An antibody Fv against a bacterial DNA ligase domain protein

Our target was an NAD-dependent DNA ligase adenylation domain-containing protein from Gammaproteobacteria: MPNDAGSPVELIRRRRAQMLIHSYLYYWMGVTIVSDHQWQDWANELRDLQQQHPAPVGFYDEEFKDWTGDTGMHLPRDPWVMSKAQYIQRLFEMRN

The starting binder was an antibody Fv: VH: QITLKESGPTLVKPTQTLTLTCTFSGFSLSTDDGRVSWIRQPPGKALEWLASINVFDVKFYNPSLKSRLTVTKDTSKNQVVLTMTNMDPVDTATYYCARRQRRKIDYWGQGTLVTVSS VL: DIQMTQSPSSLSTSVGDRVTITCRASQDVSDILAWYQQKPGKAPKLLIYDATRLQSGVASRFSGSGSGTDFTFTISSLQPEDVATYFCQQLAYANLTFGQGTKLEIK

The predicted pose of the binder on its target:
């Protein structure tokens, strides 16, 4: 993948969304779309980015303040997360 | 060391309900990421996934068998219980419980052969 | 429902030969595919996960490749102890499905 040229704030928001969506897919819908290696790379990158940029980014700040990259087991299941996960599942299924 | 073991009847009659218990150790379904899955194998045939249950008590069922299956857990006993109603001779199989991680099923019980016969 | 189709269904070959087994998924499963070895009367043993990754403790003669819908399992040099049935399995969808198996024998 090309490097993300966006700001650290935008990259943090994107990685948080990825953790939220793919954790919901796995734990609550039973779907695994990204490789374990890719998920872990994103999780570790988010941890490092948040250490370098500790200021709030306005997107799930409380839920990710103690993010270690170990697991998404504790992540929230609000309507936004549920809706995005269902949408991403439909897109994945349509590529077949 | 992670282990799983299936227990329950080895012979059931048609129409009866099968209840199998998976007793496991070396991990927990109250705190650990993962699932306990039930998988069966008729003699000489392919493996067929039946049901799974995860740390959040979310239950997953094979859609073709869902109306006949119930899976539950007792985390204090490290047990998962499978119930399958209206057994038929075609359900004769070895039944396994296994631990599923995100990307693999890495530990399997030894299996228990359940024969459905008059 | 994702169907996993293996080829061949059985194979008889000699010690030292290279063995190749294929698995085709009816839909894209990404790289979320595992290979298992099962000997008579025993539970399956995990060999490969994520299509290409060798499970800990598994001999290096076993390997896997592929992604999406087409996958290949290889034994680089067949050993006597490799007589078994081999299965692929997808874990991308909640309804886990297995290939029908490939029975491997030695001539």
């Amino acid at each position: 993948m090309p490097n993300d040229a966006g700001s650290p704030v935008e990259l943090i928001r994107r990685r948080r969304a990825q953790m939220l969506i793919h954790s919901y897919l796995y734990y609550w819908m039973g779907v695994t779309i990204v490789s374990d290696h890719q998920w872990q790379d994103w999780a570790n990158e988010l941890r490092d980015l948040q250490q370098q940029h500790p200021a709030p980014v306005g997107f799930y700040d409380e839920e990710f303040k103690d993010w270690t990259g170990d697991t998404g087991m504790h992540l929230p299941r609000d309507p936004w997360v549920m809706s995005k996960a269902q949408y991403i599942q439909r897109l994945f299924e349509m590529r077949n | 060391q992670i282990t799983l073991k299936e227990s329950g009847p080895t012979l059931v009659k048609p129409t009866q309900t099968l209840t199998l218990t998976c007793t496991f150790s070396g991990f927990s379904l109250s705190t650990d990421d993962g699932r306990v899955s039930w998988i069966r194998q008729p003699p000489g045939k392919a493996l067929e996934w039946l049901a799974s249950i995860n740390v959040f008590d979310v239950k997953f069922y094979n859609p073709s068998l869902k109306s006949r299956l119930t899976v539950t857990k007792d985390t204090s006993k490290n047990q998962v219980v499978l119930t399958m109603t209206n057994m038929d001779p075609v359900d004769t199989a070895t039944y396994y419980c296994a631990r599923r991680q995100r990307r693999k099923i890495d530990y399997w019980g030894q299996g228990t052969l359940v024969t459905v016969s008059s | 429902d994702i169907q996993m189709t293996q080829s061949p269904s059985s194979l008889s070959t000699s010690v030292g030969d290279r063995v190749t087994i294929t698995c085709r998924a009816s839909q894209d499963v990404s790289d979320i595919l595992a290979w298992y070895q099962q000997k008579p009367g025993k539970a399956p043993k995990l060999l490969i996960y994520d299509a290409t990754r060798l499970q800990s403790g598994v001999a290096s003669r076993f390997s896997g490749s592929g992604s999406g819908t087409d996958f290949t399992f290889t034994i680089s040099s067949l050993q006597p102890e490799d007589v078994a049935t081999y299965f692929c399995q997808q874990l991308a969808y909640a309804n886990l499905t297995f290939g029908q198996g490939t029975k491997l024998e030695i001539k």

Every structure and effect here came from computational prediction, and none was measured. Numbering runs sequentially along each chain, without an antibody scheme. I label binder residues heavy or light; the rest are the target's.

The site centered on a stretch running from the helical Tyr26, Tyr27 and Trp28 through a loop to Asp36. The heavy chain covered those aromatic residues and Met73, both chains touched the loop, and the light chain reached the target's end, from Phe92 to Asn96. Each variant was compared with the baseline, meaning the best design so far.

Heavy Phe56 to Ile with heavy Arg102 to Val left a far weaker predicted binder. Heavy Phe56 had rested against Tyr27, Trp28 and Met73, while heavy Arg102 lay against Tyr26 and hydrogen-bonded to it through its own backbone. Short, branched side chains may have fitted poorly, but no reliable structure emerged, and neither mutation could be blamed alone.

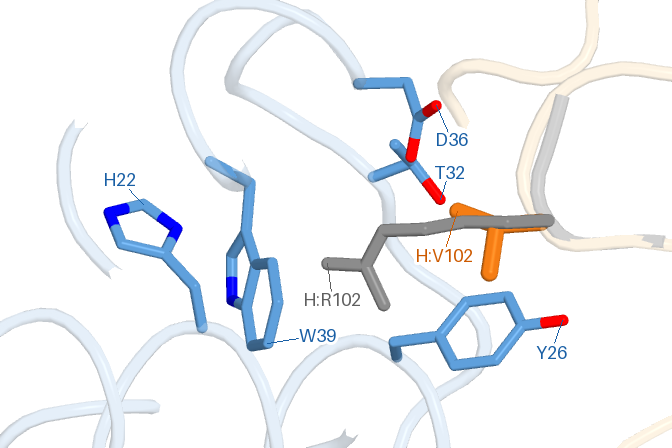
Heavy Arg102 to Val is overlaid on the baseline pose near Tyr26 and Asp36, with the old side chain gray, the new one orange and target residues blue. Dashes in these pictures mark polar contacts in a single prediction; the text counts only contacts that most of the models share.

With heavy Val58 to Gln installed, the binder was predicted to be inferior. The valine had sat against Trp28. The variant could not be placed with confidence, but a polar amide was plausibly a poorer partner for that indole ring than a compact hydrocarbon.

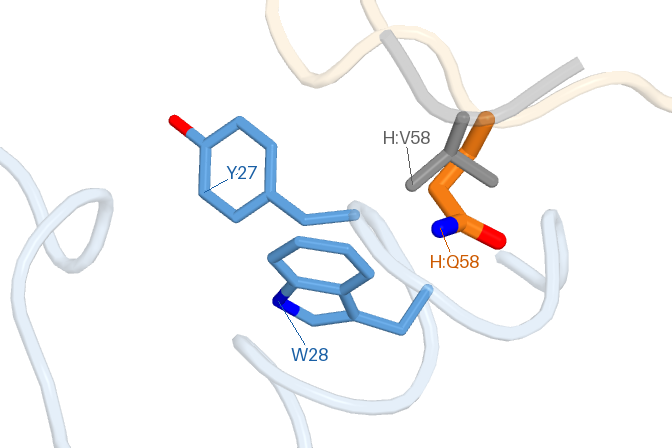
Heavy Val58 to Gln is shown beside Tyr27 and Trp28.

When heavy Arg35 to Lys, heavy Val55 to Ala and light Asp28 to Lys were combined, predicted recognition deteriorated. The original residues had supplied, respectively, a hydrogen bond to the Tyr26 backbone, contact with Met73, and a salt bridge to Arg95. Lysine facing Arg95 could have been repelled, though three mutations and an uncertain structure left the cause open.

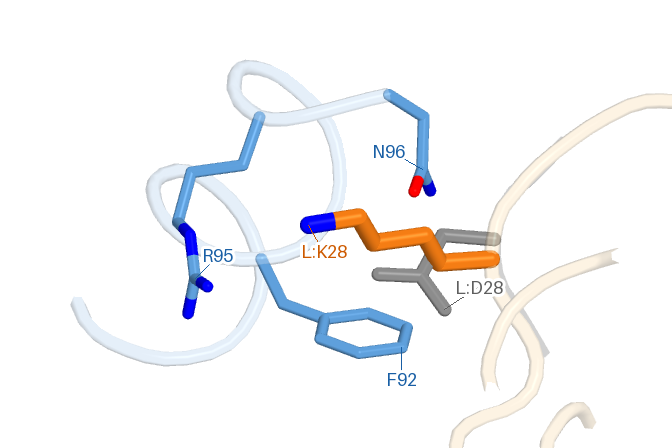
Light Asp28 to Lys is shown with Phe92, Arg95 and Asn96.

Relative to the baseline, heavy Val55 to Phe with heavy Arg102 to Tyr was predicted to strongly disfavor complex formation. Rigid rings replaced a small residue at Met73 and a flexible cation at Tyr26. Crowding or lost charge may have mattered, but there was no dependable pose to inspect.

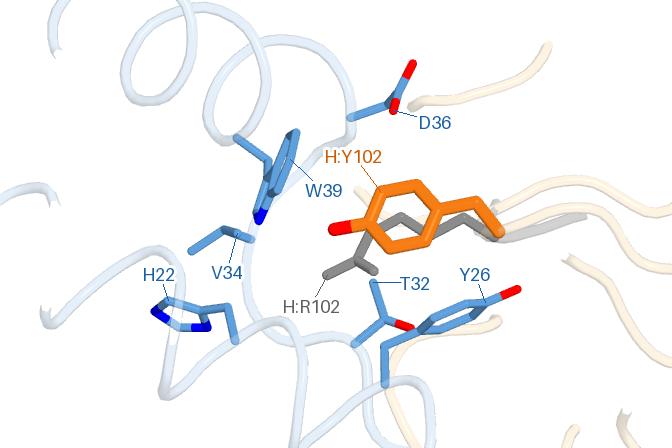
Heavy Arg102 to Tyr is shown among Tyr26, Asp36 and Trp39.

What heavy Arg103 to His with light Ser30 to Asp produced was essentially unaltered predicted binding. The histidine kept arginine's contacts with Thr32, Ser35 and Asp36 and its hydrogen bond to the Val34 backbone, adding one to the Asp36 backbone. Light residue 30 only grazed Ile33 either way. Other contacts came and went, and the baseline stayed.

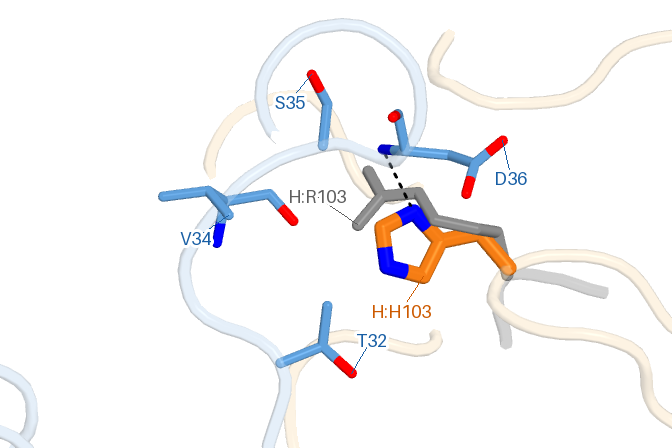
Heavy Arg103 to His is shown along Thr32, Val34, Ser35 and Asp36.

Heavy Arg35 to Leu with heavy Arg102 to Ile left a much weaker binder in the prediction, with no trustworthy pose. Both arginines had engaged Tyr26. Their replacements had neither charge nor side-chain hydrogen bond donors, which may have suited this spot poorly.

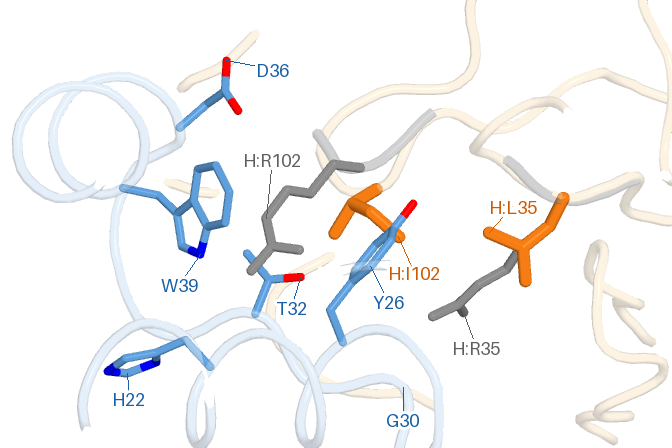
Heavy Arg35 to Leu and heavy Arg102 to Ile are overlaid on the baseline pose around Tyr26, Thr32 and Asp36.

With heavy Phe60 to Leu in place, the modelled binder proved far inferior. The phenyl ring had lain against Trp28 and Gly30, and without it no clear binding arrangement emerged. Leucine is also hydrophobic, so I inferred that the ring's flat shape and reach mattered.

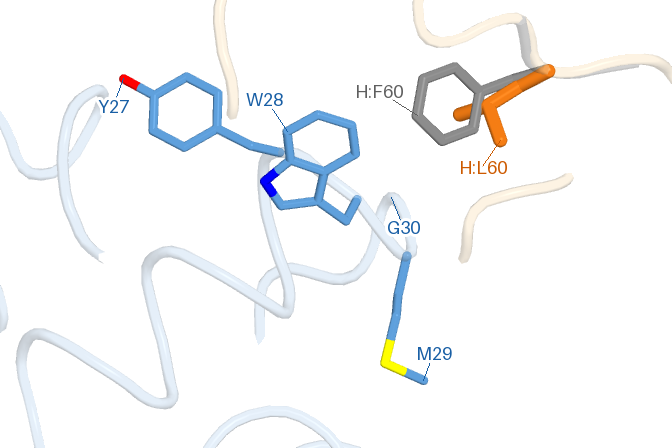
Heavy Phe60 to Leu is overlaid on the baseline pose beside Trp28, Met29 and Gly30.

When the mutation was heavy Asp33 to Met, computed recognition declined. The aspartate had both touched and hydrogen-bonded to Tyr27. Methionine probably gave up that bond without adequate compensation, although its own contacts could not be established.

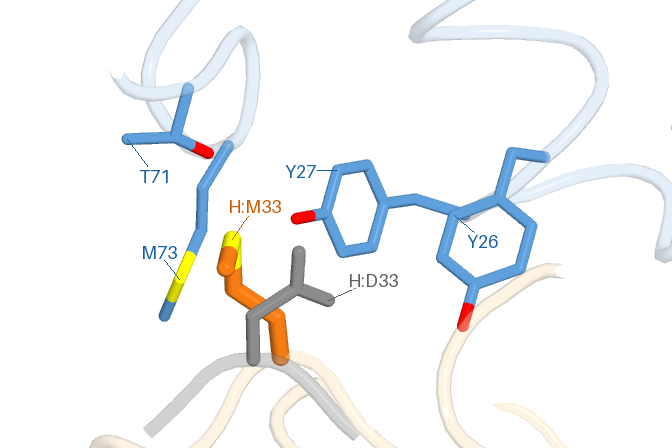
Heavy Asp33 to Met is shown with Tyr26, Tyr27, Thr71 and Met73.

Against the baseline, heavy Arg35 to Tyr seemed to leave predicted complex formation unaffected. Tyrosine preserved the hydrogen bond to the Tyr26 backbone and also leaned on that residue, while light Asp50 gained a bond to the Asp36 backbone. Positive charge therefore looked dispensable here, but the mutation was not kept.

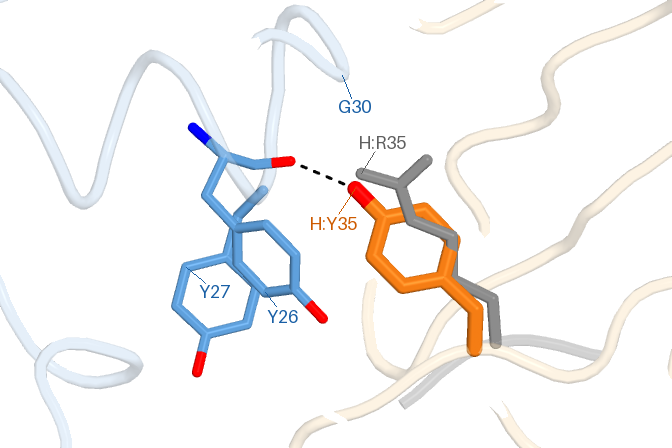
Heavy Arg35 to Tyr is shown near Tyr26, Tyr27 and Gly30.

What heavy Gln101 to His produced was much tighter predicted binding. Its own contacts did not explain this, since both residues merely brushed Tyr26. Around it, however, heavy Arg100 gained a hydrogen bond to Thr32, heavy Arg102 gained one to Gln40, and heavy Arg35 settled against Tyr26. Packing was lost between heavy Arg102 and Tyr26, and between light Ile32 and Ile33. Histidine may have acted indirectly, by reshaping the third heavy-chain binding loop. This variant became the baseline.

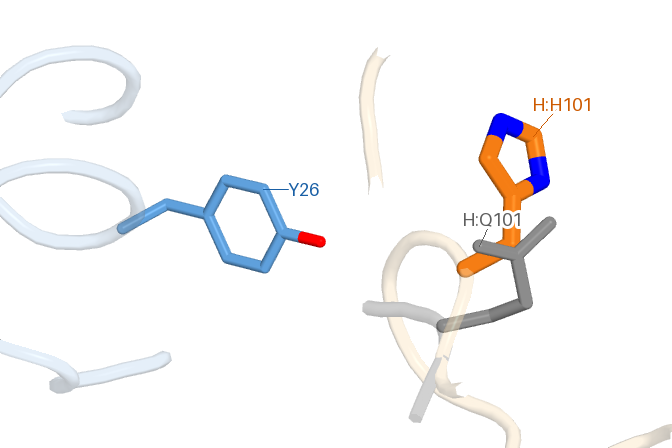
Heavy Gln101 to His is shown next to Tyr26.

Heavy Phe60 to Tyr with heavy Arg100 to Gly left a far weaker predicted binder. In the new baseline, heavy Phe60 touched Met29 and Gly30, and heavy Arg100 bonded to Thr32. An added hydroxyl may have been hard to bury, while glycine removed a bonding side chain and perhaps loosened the loop. The pose was unreliable, and the two effects could not be separated.

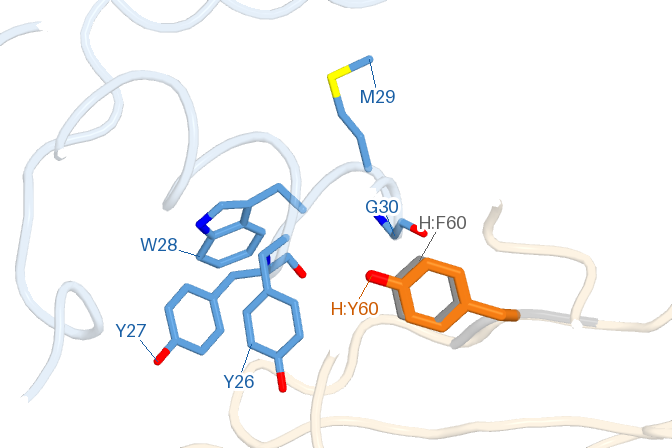
Heavy Phe60 to Tyr is overlaid on the baseline pose near Trp28, Met29 and Gly30.

With heavy Arg103 to Thr and light Asn95 to His installed, the binder was predicted to be superior. The arginine had lain along Thr32, Ser35 and Asp36 and bonded to the Val34 backbone, whereas threonine only skimmed Thr32 and Asp36. Light residue 95 had no consistent target contact in either form. Yet light Ile32 regained Ile33, and light Ala92 met Phe92, suggesting that the light chain had settled more favorably. Neither mutation was tested alone, and both were carried forward.

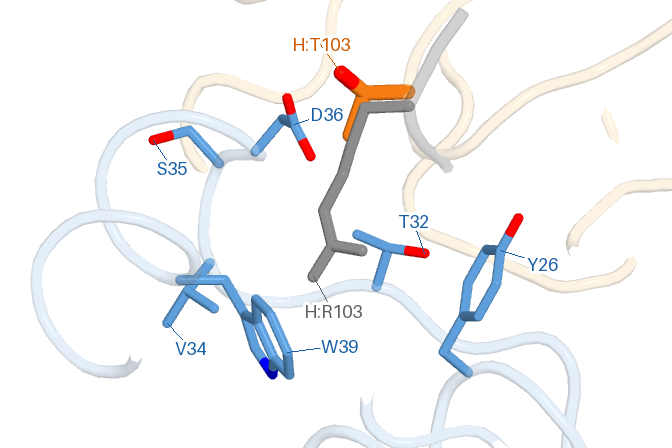
Heavy Arg103 to Thr is shown with Thr32, Val34, Ser35 and Asp36.

When light Asp28 to Asn was made, predicted recognition continued about as before. The salt bridge to Arg95 gave way to contact with Asn96, so that charge pair apparently added little or was easily replaced. The baseline kept its aspartate.

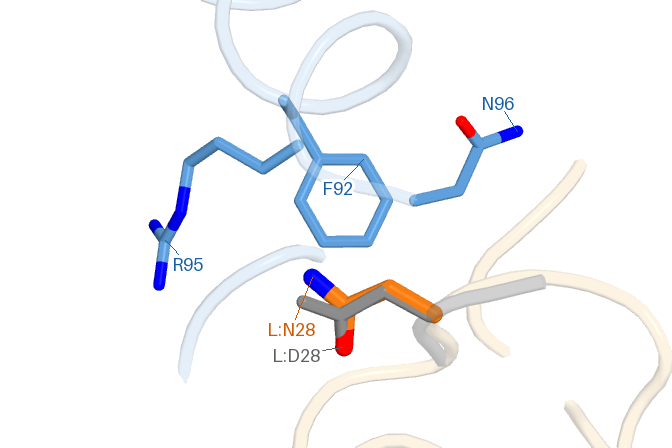
Light Asp28 to Asn is shown beside Phe92, Arg95 and Asn96.

Relative to the baseline, light Asp28 to Tyr, light Ser30 to Phe and light Arg53 to His seemed to leave modelled complex formation unchanged. Light Tyr28 lay against Arg95 in place of the salt bridge, and its backbone bonded to Asn96. Light Phe30 traded serine's hydrogen bond to the Ile33 backbone for packing there, still touching Phe92. Light His53 stayed against His37 but lost the hydrogen bond. Two other light-chain contacts, with Phe92 and Glu93, also went. New packing may have roughly offset the losses, and nothing was carried forward.

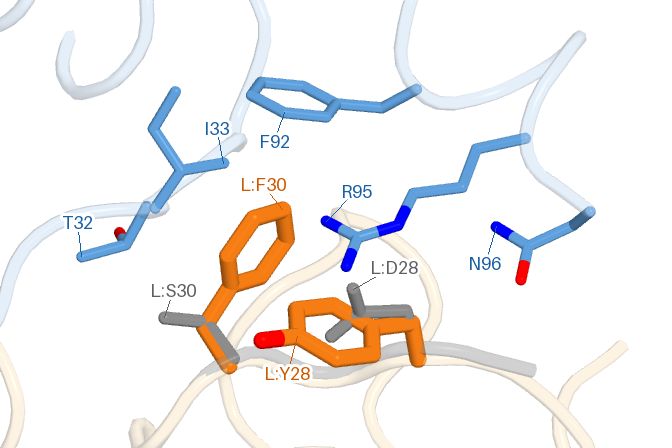
Light Asp28 to Tyr and light Ser30 to Phe are shown with Ile33, Phe92, Arg95 and Asn96.

What heavy Asp33 to Trp, heavy Phe56 to Leu and light Arg53 to Ser produced was tighter predicted binding. Heavy Trp33 gave up aspartate's hold on Tyr27 but spread across Tyr26, Trp39 and Thr71. It hydrogen-bonded to the Asp70 backbone, which heavy Arg102 released, and through its own backbone to Tyr26. Heavy Asp32 and heavy Val55 picked up Tyr27. Heavy Leu56 preserved the contacts with Tyr27, Trp28 and Met73, while light Ser53 let go of His37. Tryptophan offers a broad ring and a hydrogen bond donor that methionine lacks, a plausible explanation, although the gain belonged to the trio. All three were kept.

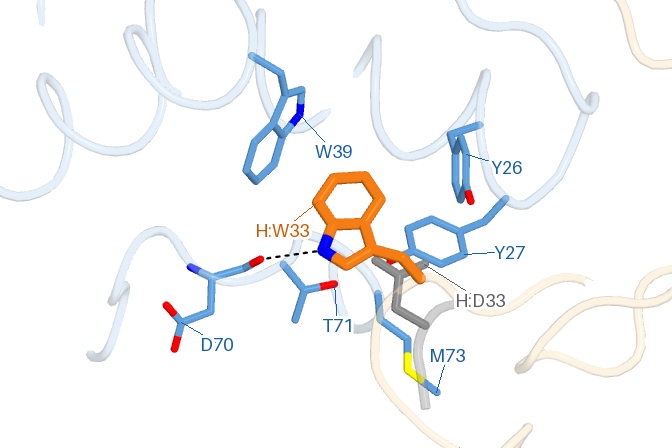
Heavy Asp33 to Trp is shown among Tyr26, Tyr27, Trp39, Asp70 and Thr71.

Heavy Arg35 to Gln with heavy Leu56 to Tyr left a weaker predicted binder. Heavy Tyr56 kept the same three partners as leucine, but heavy Gln35 lost the bond to the Tyr26 backbone and scarcely reached that residue. This pointed toward the shorter glutamine, without ruling out a cost from the tyrosine. Neither was retained.

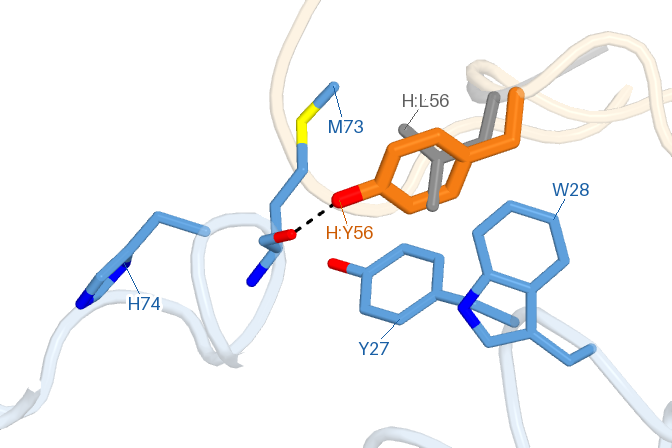
Heavy Leu56 to Tyr is shown with Tyr27, Trp28, Met73 and His74.

The best design thus carried heavy Asp33 to Trp, heavy Phe56 to Leu, heavy Gln101 to His, heavy Arg103 to Thr, light Arg53 to Ser and light Asn95 to His. It had a confidently modelled interface and was predicted to bind far better than the start: VH: QITLKESGPTLVKPTQTLTLTCTFSGFSLSTDWGRVSWIRQPPGKALEWLASINVLDVKFYNPSLKSRLTVTKDTSKNQVVLTMTNMDPVDTATYYCARRHRTKIDYWGQGTLVTVSS VL: DIQMTQSPSSLSTSVGDRVTITCRASQDVSDILAWYQQKPGKAPKLLIYDATSLQSGVASRFSGSGSGTDFTFTISSLQPEDVATYFCQQLAYAHLTFGQGTKLEIK

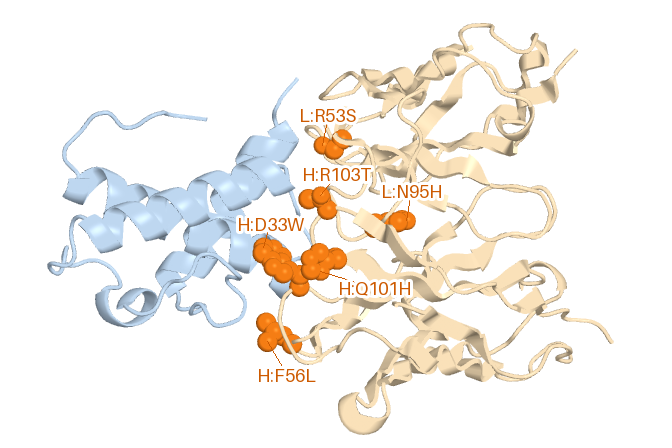
The final complex is shown with the target pale blue, the binder pale orange and side chains that differ from the start as orange spheres.

So what did this target want? The predictions favored hydrophobic cover from Tyr27 to Gly30 and over Met73, supplied by heavy Val55, Leu56, Val58 and especially Phe60. Around Tyr26, they favored histidine at heavy 101, the clearest single gain, and a far-reaching hydrogen bond donor, arginine or tyrosine, at heavy 35. Tryptophan at heavy 33 and the small threonine at heavy 103 were favored within their combinations. Heavy Arg100 and Arg102 supplied polar links to Thr32, Asp36 and Gln40, while light Ala92 and Ala94 held the target's loop backbone to backbone. Light 28, 30 and 53 looked more permissive.

The predictions argued against leucine at heavy 60, glutamine at heavy 58 and methionine at heavy 33. They also counseled against shortening heavy 35 or replacing heavy Arg100 or Arg102, though those warnings came only from variants with more than one mutation.